Shikimate kinase and a nanobody: working through edits at a greasy, charged helical site

The awkward thing about this site is that it wants two kinds of chemistry at once. It is mostly helix surface, with leucines, valines and a tryptophan that call for greasy side chains, but two arginines and a glutamate sit among them, and a buried charge without a partner is costly. A binder has to cover the grease and answer the charges in the same small footprint.

The target is shikimate kinase from an unclassified Frankia, possibly just one domain of the protein. Nothing here was tested at the bench: the structures and the changes in binding are all computer predictions.

Target sequence: MTVVLVGRSGVGKSTTANVLAELTGRALVEVGDVVRSGAVQAGRSPLDHARQVIGSGDETHFVRRAIDEVRRRGPSVIVGPRLPAELAYLRRELPPVLAIGLLLPTAQRWARIARRSSAFDPAAQAVRDEIEENWGLARTLADCDWRISTVGSPRAVVVECLRHWSRFGASAAI

The binder is a nanobody, numbered straight along the chain.

Starting binder sequence: EVQLVESGGGVVQPGGSLRLSCVASRIDVEDLLLAWYRQTPGNQRDWLATIVDGSIIFYADSVKGRFTVSRDNAKNTVYLQMNSLRPEDTALYYCRDNFDNYWGQGTLVTVSS

Predicted structure:
């Protein structure tokens, strides 16, 4: 069984995913790490690298590499697919998939990013948000099995994810 | 500061049973994202079981059916009931609050004939 977390930057998806992986004994596979590794090899920023690969029409490039990591490391929590094609590919290759979208209003997401980085630039973040939206992130979030607001405490978000996980595991045995 | 204290470790023969306790202080145990781990010398800590919200429970495949986790809010304690113990269960056992990263010092379980 594969759990996939989807969310915009600053929603808390990496924090949530790390705790979920630790509490279930699963590996953590971040699609963002695949993007960053490829960006270093290409001599580009992570965002520019992702734009170039996706713009070339290879929408599953990064999740294919993430699946390779899952196969090496065993059962995993996967974080950060952004495109509808990425989620669809994960559902086909790693069934059964539980996909959870994490939601936070823009002002609160940006406030969280700003608290963690003295280099926060609202204009740069707005560009990143627009690029992810053009990739279809809202559609990918709509295609998740569940959507959870991260307005509440981070602890409550993890508990809600684990509740869906527990119920999904029981249903998947059918 | 939050503290977690494990107890109940000891020496037991193969096939025996043991119950470990994890007592929380300065936080209600029901508010913890609590998991049990074990470690043998020279190895990484292995996740064993998780209990959250009193009713959300996960087990590692290696202990499923032999170990049971439970919680007693009145005593502010989480238990790990270990049945059908095997020599490979010999380890230092820890409880942890995975959200705030609090660890106990561990309790030693030795399973030997």
């Amino acid at each position: 069984m594969t759990v996939v977390l989807v969310g915009r930057s600053g929603v808390g998806k990496s924090t949530t995913a790390n705790v979920l992986a630790e509490l279930t004994g699963r590996a953590l596979v971040e699609v963002g790490d695949v993007v960053r590794s490829g960006a270093v090899q290409a001599g580009r920023s992570p965002l520019d690298h992702a734009r170039q690969v996706i713009g070339s029409g290879d929408e599953t490039h990064f999740v294919r590499r993430a699946i390779d990591e899952v196969r090496r490391r065993g059962p995993s929590v996967i974080v950060g697919p952004r495109l509808p094609a990425e989620l669809a590919y994960l559902r086909r290759e790693l069934p059964p998939v539980l996909a959870i979208g994490l939601l936070l209003p823009t002002a609160q997401r940006w406030a969280r990013i700003a608290r963690r980085s003295s280099a926060f630039d609202p204009a740069a973040q707005a560009v990143r948000d627009e690029i992810e939206e053009n990739w279809g992130l809202a559609r990918t979030l709509a295609d998740c099995d569940w959507r959870i607001s991260t307005v509440g405490s981070p602890r409550a978000v993890v508990v809600e994810c684990l509740r869906h996980w527990s119920r999904f595991g029981a249903s998947a045995a059918i | 500061e939050v503290q977690l204290v494990e107890s109940g470790g000891g020496v037991v023969q193969p096939g025996g049973s043991l119950r470990l306790s994890c007592v929380a202080s300065r936080i209600d145990v029901e508010d913890l994202l609590l998991a049990w781990y074990r470690q043998t010398p020279g190895n990484q800590r292995d996740w064993l079981a998780t209990i959250v919200d009193g009713s959300i429970i996960f087990y590692a495949d290696s202990v499923k059916g032999r170990f049971t986790v439970s919680r007693d809010n009145a005593k502010n304690t989480v238990y790990l009931q270990m049945n059908s113990l095997r020599p490979e269960d010999t380890a230092l056992y820890y409880c942890r609050d995975n959200f705030d990263n609090y660890w106990g010092q561990g309790t030693l379980v030795t399973v030997s004939s």

In the starting model, the binder's CDR3 handled most of the charge: Arg96 paired with target Glu22, while Asp97 and Asp100 both paired with target Arg155. Binder Asn98 and Phe99 packed nearby. CDR2 supplied Thr50, Val52, Asp53, Ile56 and Phe58, running from target Leu23 to Trp165, with Asp53 paired to target Arg163. Leu33 in CDR1 and the framework residues Tyr37 and Trp47 filled the middle.

Swap in Asp31Glu (CDR1) and Phe99Trp (CDR3) and the binder ended up a stronger binder, by prediction. Both edits were carried forward. Residue 31 kept its backbone hydrogen bond to target Arg155. At 99, Phe had packed on target Pro154 and Arg155, and Trp added Val19. The larger aromatic surface probably helped, though the two edits were never separated.

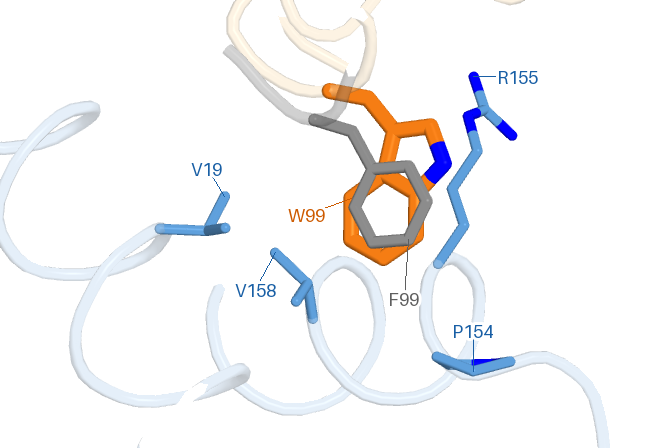
Close-up of Phe99Trp, with the old side chain in gray, the new one in orange and target residues Val19, Pro154, Arg155 and Val158 in blue. These views use one predicted model apiece and draw its polar contacts as dashes; the description keeps to bonds found in a majority of the models.

The Glu31Asp plus Arg96Leu mutant — drop; it was predicted to bind the target far worse. Asp31 still made the backbone hydrogen bond to Arg155. Arg96 had been paired with target Glu22, and Leu96 made no steady contact at all. Binder Arg45 picked up a salt bridge to Glu22, but that evidently didn't make up the difference. The likely reason is that leucine has no charge to offer a glutamate.

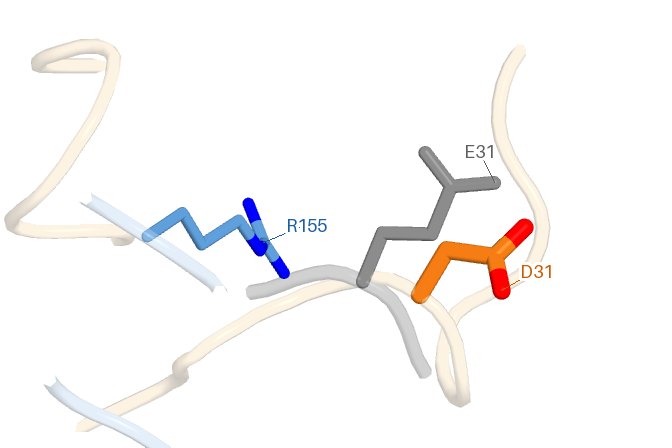
Close-up of Glu31Asp, with target Arg155 drawn.

When Glu31Gln and Thr50Leu went into the binder, predicted affinity for the target fell sharply, so the best design so far stayed put. Thr50, in CDR2, had used its side chain to hydrogen bond to the backbone of target Leu23 while also packing against that residue. The model couldn't settle on a trustworthy pose for the mutant, so there are no new contacts to read. My inference is that Leu50 was the bigger problem, since its side chain can't hydrogen bond.

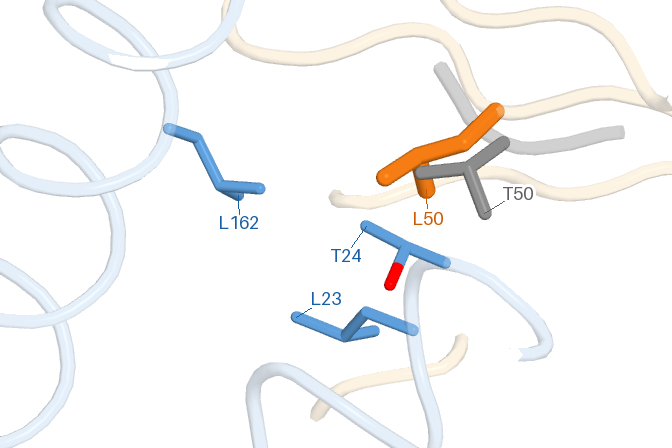
Close-up of Thr50Leu, with target residues Leu23, Thr24 and Leu162 drawn.

Honestly, the Leu33Phe and Val52Thr mutant looked like a big step backward in the computed ranking, and neither edit was kept. Leu33 had packed on target Leu23, Arg155 and Val158, and Val52 on Val159 and Leu162. Again no reliable pose came out. Thr is about the size of Val but more polar, which may suit that greasy patch poorly; whether the bulkier Phe33 also hurt can't be told from this pair.

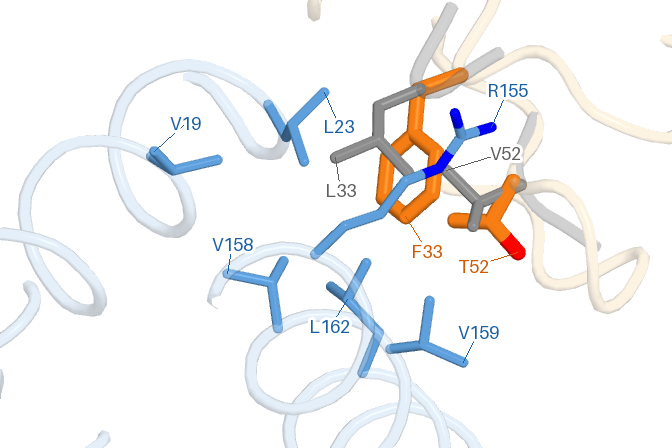
Close-up of Leu33Phe and Val52Thr, with target residues Val19, Leu23, Arg155, Val158, Val159 and Leu162 drawn.

The model said Phe58Leu and Arg96Trp badly weakened the interface with the target, and both were dropped. In CDR2, Phe58 had covered target Thr24, Leu162, Trp165 and Ser166; Leu58 kept only Trp165 and Ser166. In CDR3, Trp96 still packed on Glu22 but lost the salt bridge. A smaller side chain at one position and a missing positive charge at the other would both be expected to cost something.

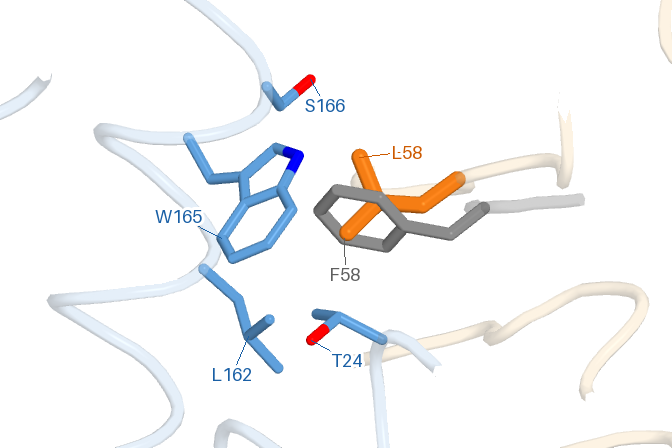
Close-up of Phe58Leu, with target residues Thr24, Leu162, Trp165 and Ser166 drawn.

With Thr50Ile and Ile56Glu, both in CDR2, predicted binding weakened badly, and the best design so far was unchanged. Thr50 had been hydrogen bonded to the Leu23 backbone, and Ile56 had packed on target Leu162 and Arg163. You might hope Glu56 would pair with Arg163, but the model gave no pose solid enough to show it. Ile50, like Leu50 earlier, has no side-chain group for that hydrogen bond, which is the plainest likely cause.

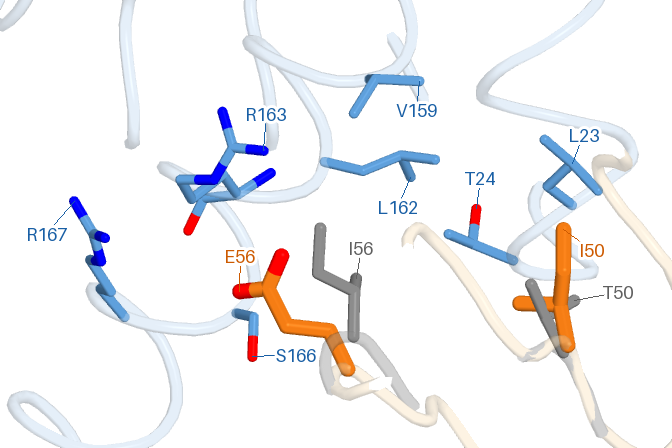
Close-up of Ile56Glu and Thr50Ile laid onto the earlier design's pose, with target residues Leu23, Thr24, Val159, Leu162, Arg163, Ser166 and Arg167 drawn.

Swap in Ile56Leu and Phe58Tyr and the binder ended up a much weaker binder, as modelled; neither edit stayed. These look mild on paper: one greasy side chain for its isomer, and one added hydroxyl. Ile56 had packed on Leu162 and Arg163, and Phe58 on Thr24, Leu162, Trp165 and Ser166. With no dependable pose for the mutant, the contacts don't explain why such small changes cost so much.

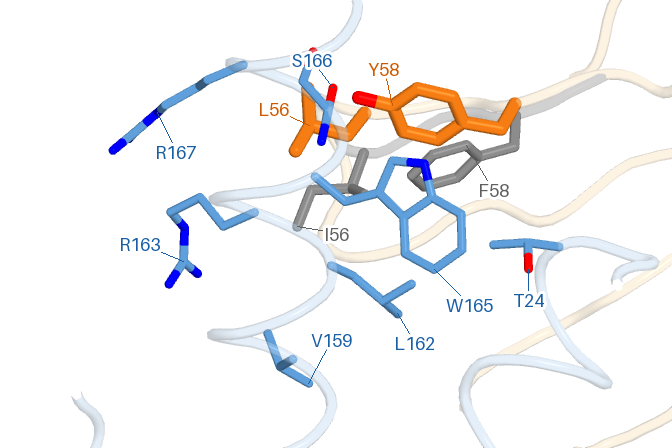
Close-up of Phe58Tyr and Ile56Leu laid onto the earlier design's pose, with target residues Thr24, Val159, Leu162, Arg163, Trp165, Ser166 and Arg167 drawn.

The Asn98Ser plus Trp99Phe mutant — keeper; it was predicted to bind the target better, and became the best design so far. Note that this put the original Phe back at 99. Phe99 now packed on Val19, Pro154 and Arg155, as Trp had, and also on Val158. Ser98 still touched Leu23, and framework Tyr37 moved its hydrogen bond from the backbone of Glu22 to the side chain. Perhaps the smaller Ser98 let the loop sit better, but the pair can't be split.

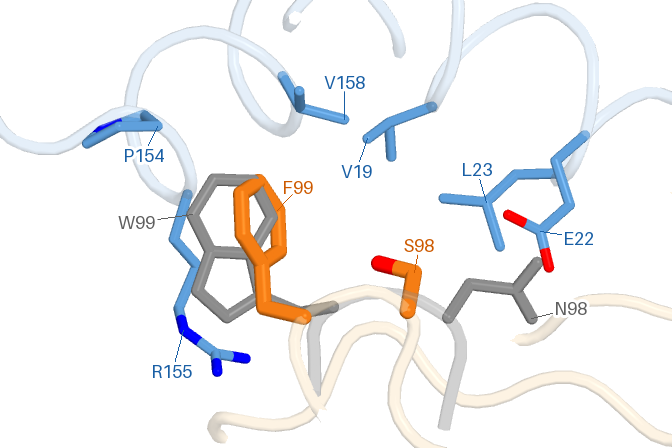
Close-up of Trp99Phe and Asn98Ser, with target residues Val19, Glu22, Leu23, Pro154, Arg155 and Val158 drawn.

When Asp53Thr and Gly54Glu went into CDR2, predicted affinity for the target held about level, so the best design so far was left as it was. Asp53 had a salt bridge to Arg163, and Thr53 only grazed that arginine. Position 54 had no steady contact before or after. The lost charge pair may simply have been worth little here, or Glu54 may have made up for it from a distance.

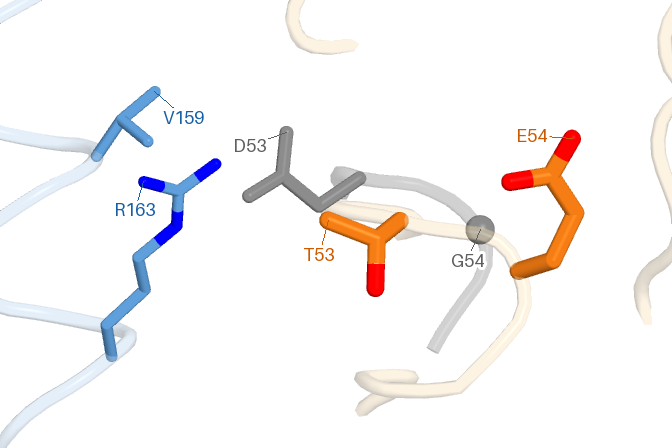
Close-up of Asp53Thr and Gly54Glu, with target residues Val159 and Arg163 drawn.

Honestly, the Ile56Asn and Phe58Tyr mutant looked like a large step backward in the predictions, and it was set aside. Ile56 was by then packing on Leu162, Arg163 and Ser166, with Phe58 beside it on Thr24, Leu162 and Trp165. The model found no pose worth trusting. Asn is polar where Ile had been greasy, a plausible reason for part of the loss.

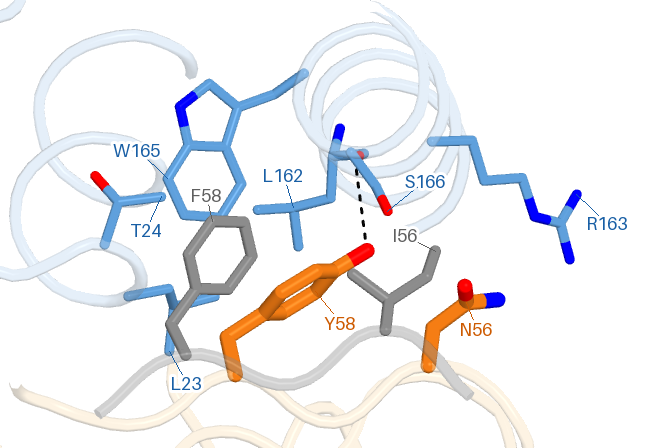
Close-up of Phe58Tyr and Ile56Asn, with target residues Leu23, Thr24, Leu162, Arg163, Trp165 and Ser166 drawn.

The model said Arg96Asn and Ser98Asn greatly weakened the interface with the target, and neither was carried forward. Asn98 actually looked busy, hydrogen bonding to Glu22 and packing on Leu23. But Asn96 touched nothing steadily where Arg96 had been paired with Glu22. A neutral side chain can't replace that charge pair, and this is probably what showed.

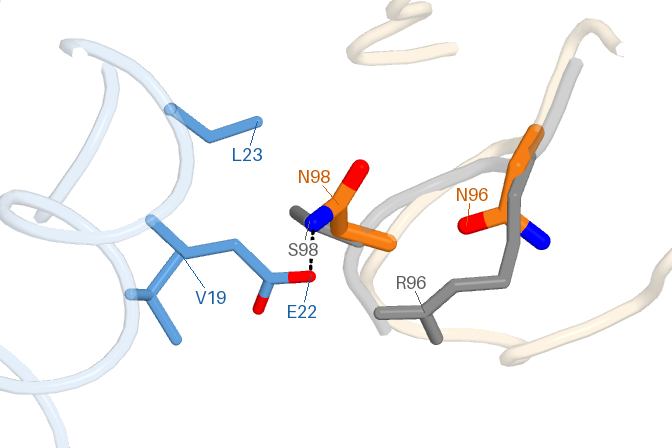
Close-up of Ser98Asn and Arg96Asn, with target residues Val19, Glu22 and Leu23 drawn.

With Leu32Ile and Phe58Tyr, predicted binding weakened severely, and the best design so far stood. Leu32, in CDR1, had only grazed Arg155, and Ile32 made no steady contact. Tyr58 gained a side-chain hydrogen bond to the backbone of Leu162 and kept Leu162 and Trp165, but lost Thr24. On contacts alone that hardly accounts for so large a drop.

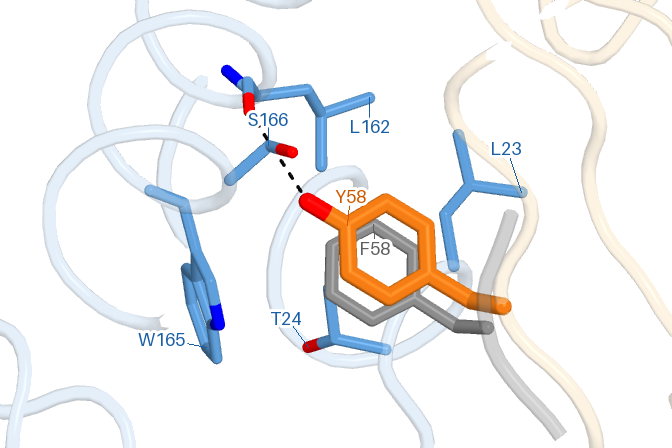
Close-up of Phe58Tyr, with target residues Leu23, Thr24, Leu162, Trp165 and Ser166 drawn.

Swap in Gly54Glu and Asp100Glu and the binder ended up a stronger binder, by prediction; both edits were kept. In the best design so far, Asp100 had lost its steady contact with the target. Glu100 made a salt bridge to Arg155, probably because its side chain is longer. Glu54 again touched nothing, so any help from it would have to be indirect.

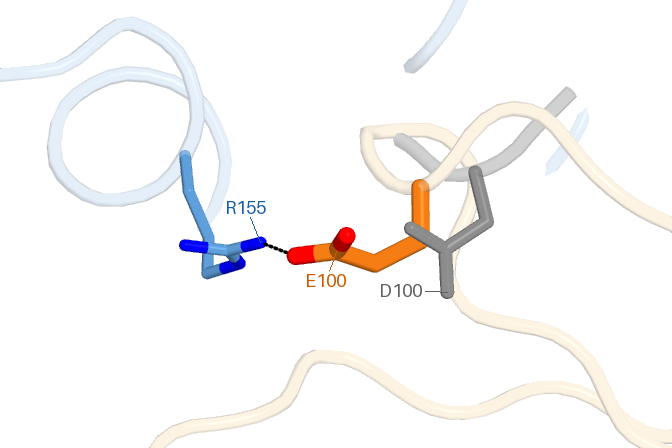
Close-up of Asp100Glu, with target Arg155 drawn.

The Val52Ile plus Asp97Gly mutant — drop; it was predicted to bind the target far worse. Ile52 packed on Val159 as well as Leu162, one more contact than Val52 had. In CDR3, though, Asp97 had been paired with Arg155, and Gly97 made no steady contact. Losing that negative charge beside an arginine is the likelier cause, though the edits came together.

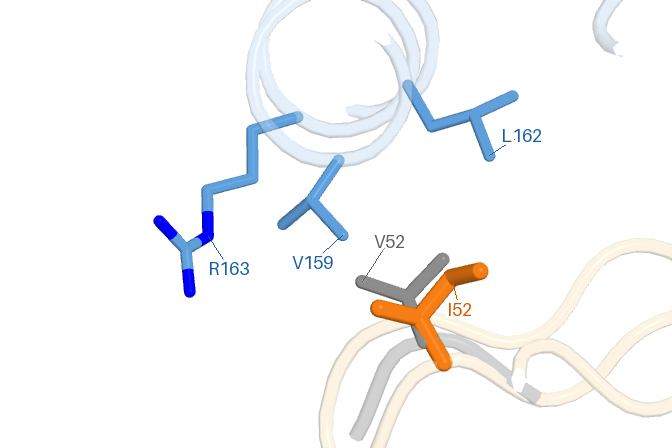
Close-up of Val52Ile, with target residues Val159, Leu162 and Arg163 drawn.

When Leu33Pro and Ala35Gly went into CDR1, predicted affinity for the target held about level, so neither replaced what was there. Leu33 had packed on Leu23, Arg155, Val158, Val159 and Leu162, and Pro33 kept only Val159. Residue 35 barely met Leu23 either way. New packing from Ile27 on Arg155 and Val52 on Val159 may have made up the loss.

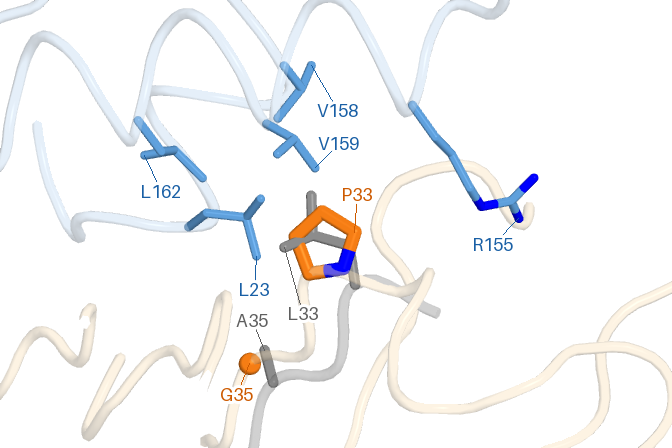
Close-up of Leu33Pro and Ala35Gly, with target residues Leu23, Arg155, Val158, Val159 and Leu162 drawn.

That leaves the design with Gly54Glu and Asp100Glu as the overall best, predicted to bind far better than the start. It differs from the start by four edits: Asp31Glu, Gly54Glu, Asn98Ser and Asp100Glu.

Final binder sequence: EVQLVESGGGVVQPGGSLRLSCVASRIDVEELLLAWYRQTPGNQRDWLATIVDESIIFYADSVKGRFTVSRDNAKNTVYLQMNSLRPEDTALYYCRDSFENYWGQGTLVTVSS

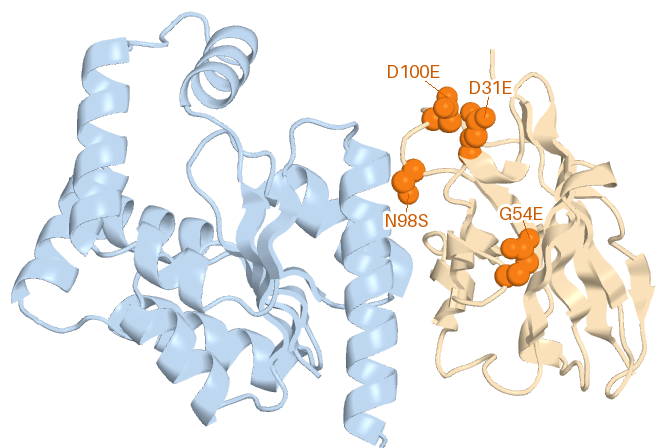
The whole final complex, with the target in pale blue, the binder in pale orange and the side chains that differ from the start as orange spheres.

So what does this target want? Charge first. The predictions favor Arg at 96 facing Glu22: Leu, Trp and Asn all came out far worse, each alongside another edit. They also favor acids facing Arg155, with Asp at 97 and Glu at 100. Asp53 pairs with Arg163 but looks more negotiable, since Thr there broke even alongside Gly54Glu.

Next, CDR2 looks fussy. The predictions favor Thr at 50, small and able to hydrogen bond to the Leu23 backbone, over Leu or Ile. They favor Phe at 58 over Leu or Tyr, Ile at 56 over Leu, Asn or Glu, and Val at 52 over Thr or Ile. Every one of those was tested with a partner edit, so treat them as strong hints, with 52 the least certain.

Elsewhere there is more room. An aromatic at 99 suits the patch around Pro154 and Arg155, and both Phe and Trp appeared in improved designs. Ser at 98 was favored in the company of Phe99. Position 33 broke even as Pro, but failed as Phe next to Val52Thr. Tyr37 and Trp47 contact Glu22 and Leu23 and were never varied, so keeping them is the cautious choice. Above all, avoid stripping the charge from 96 or 97, and don't assume a mild-looking change in CDR2 is safe.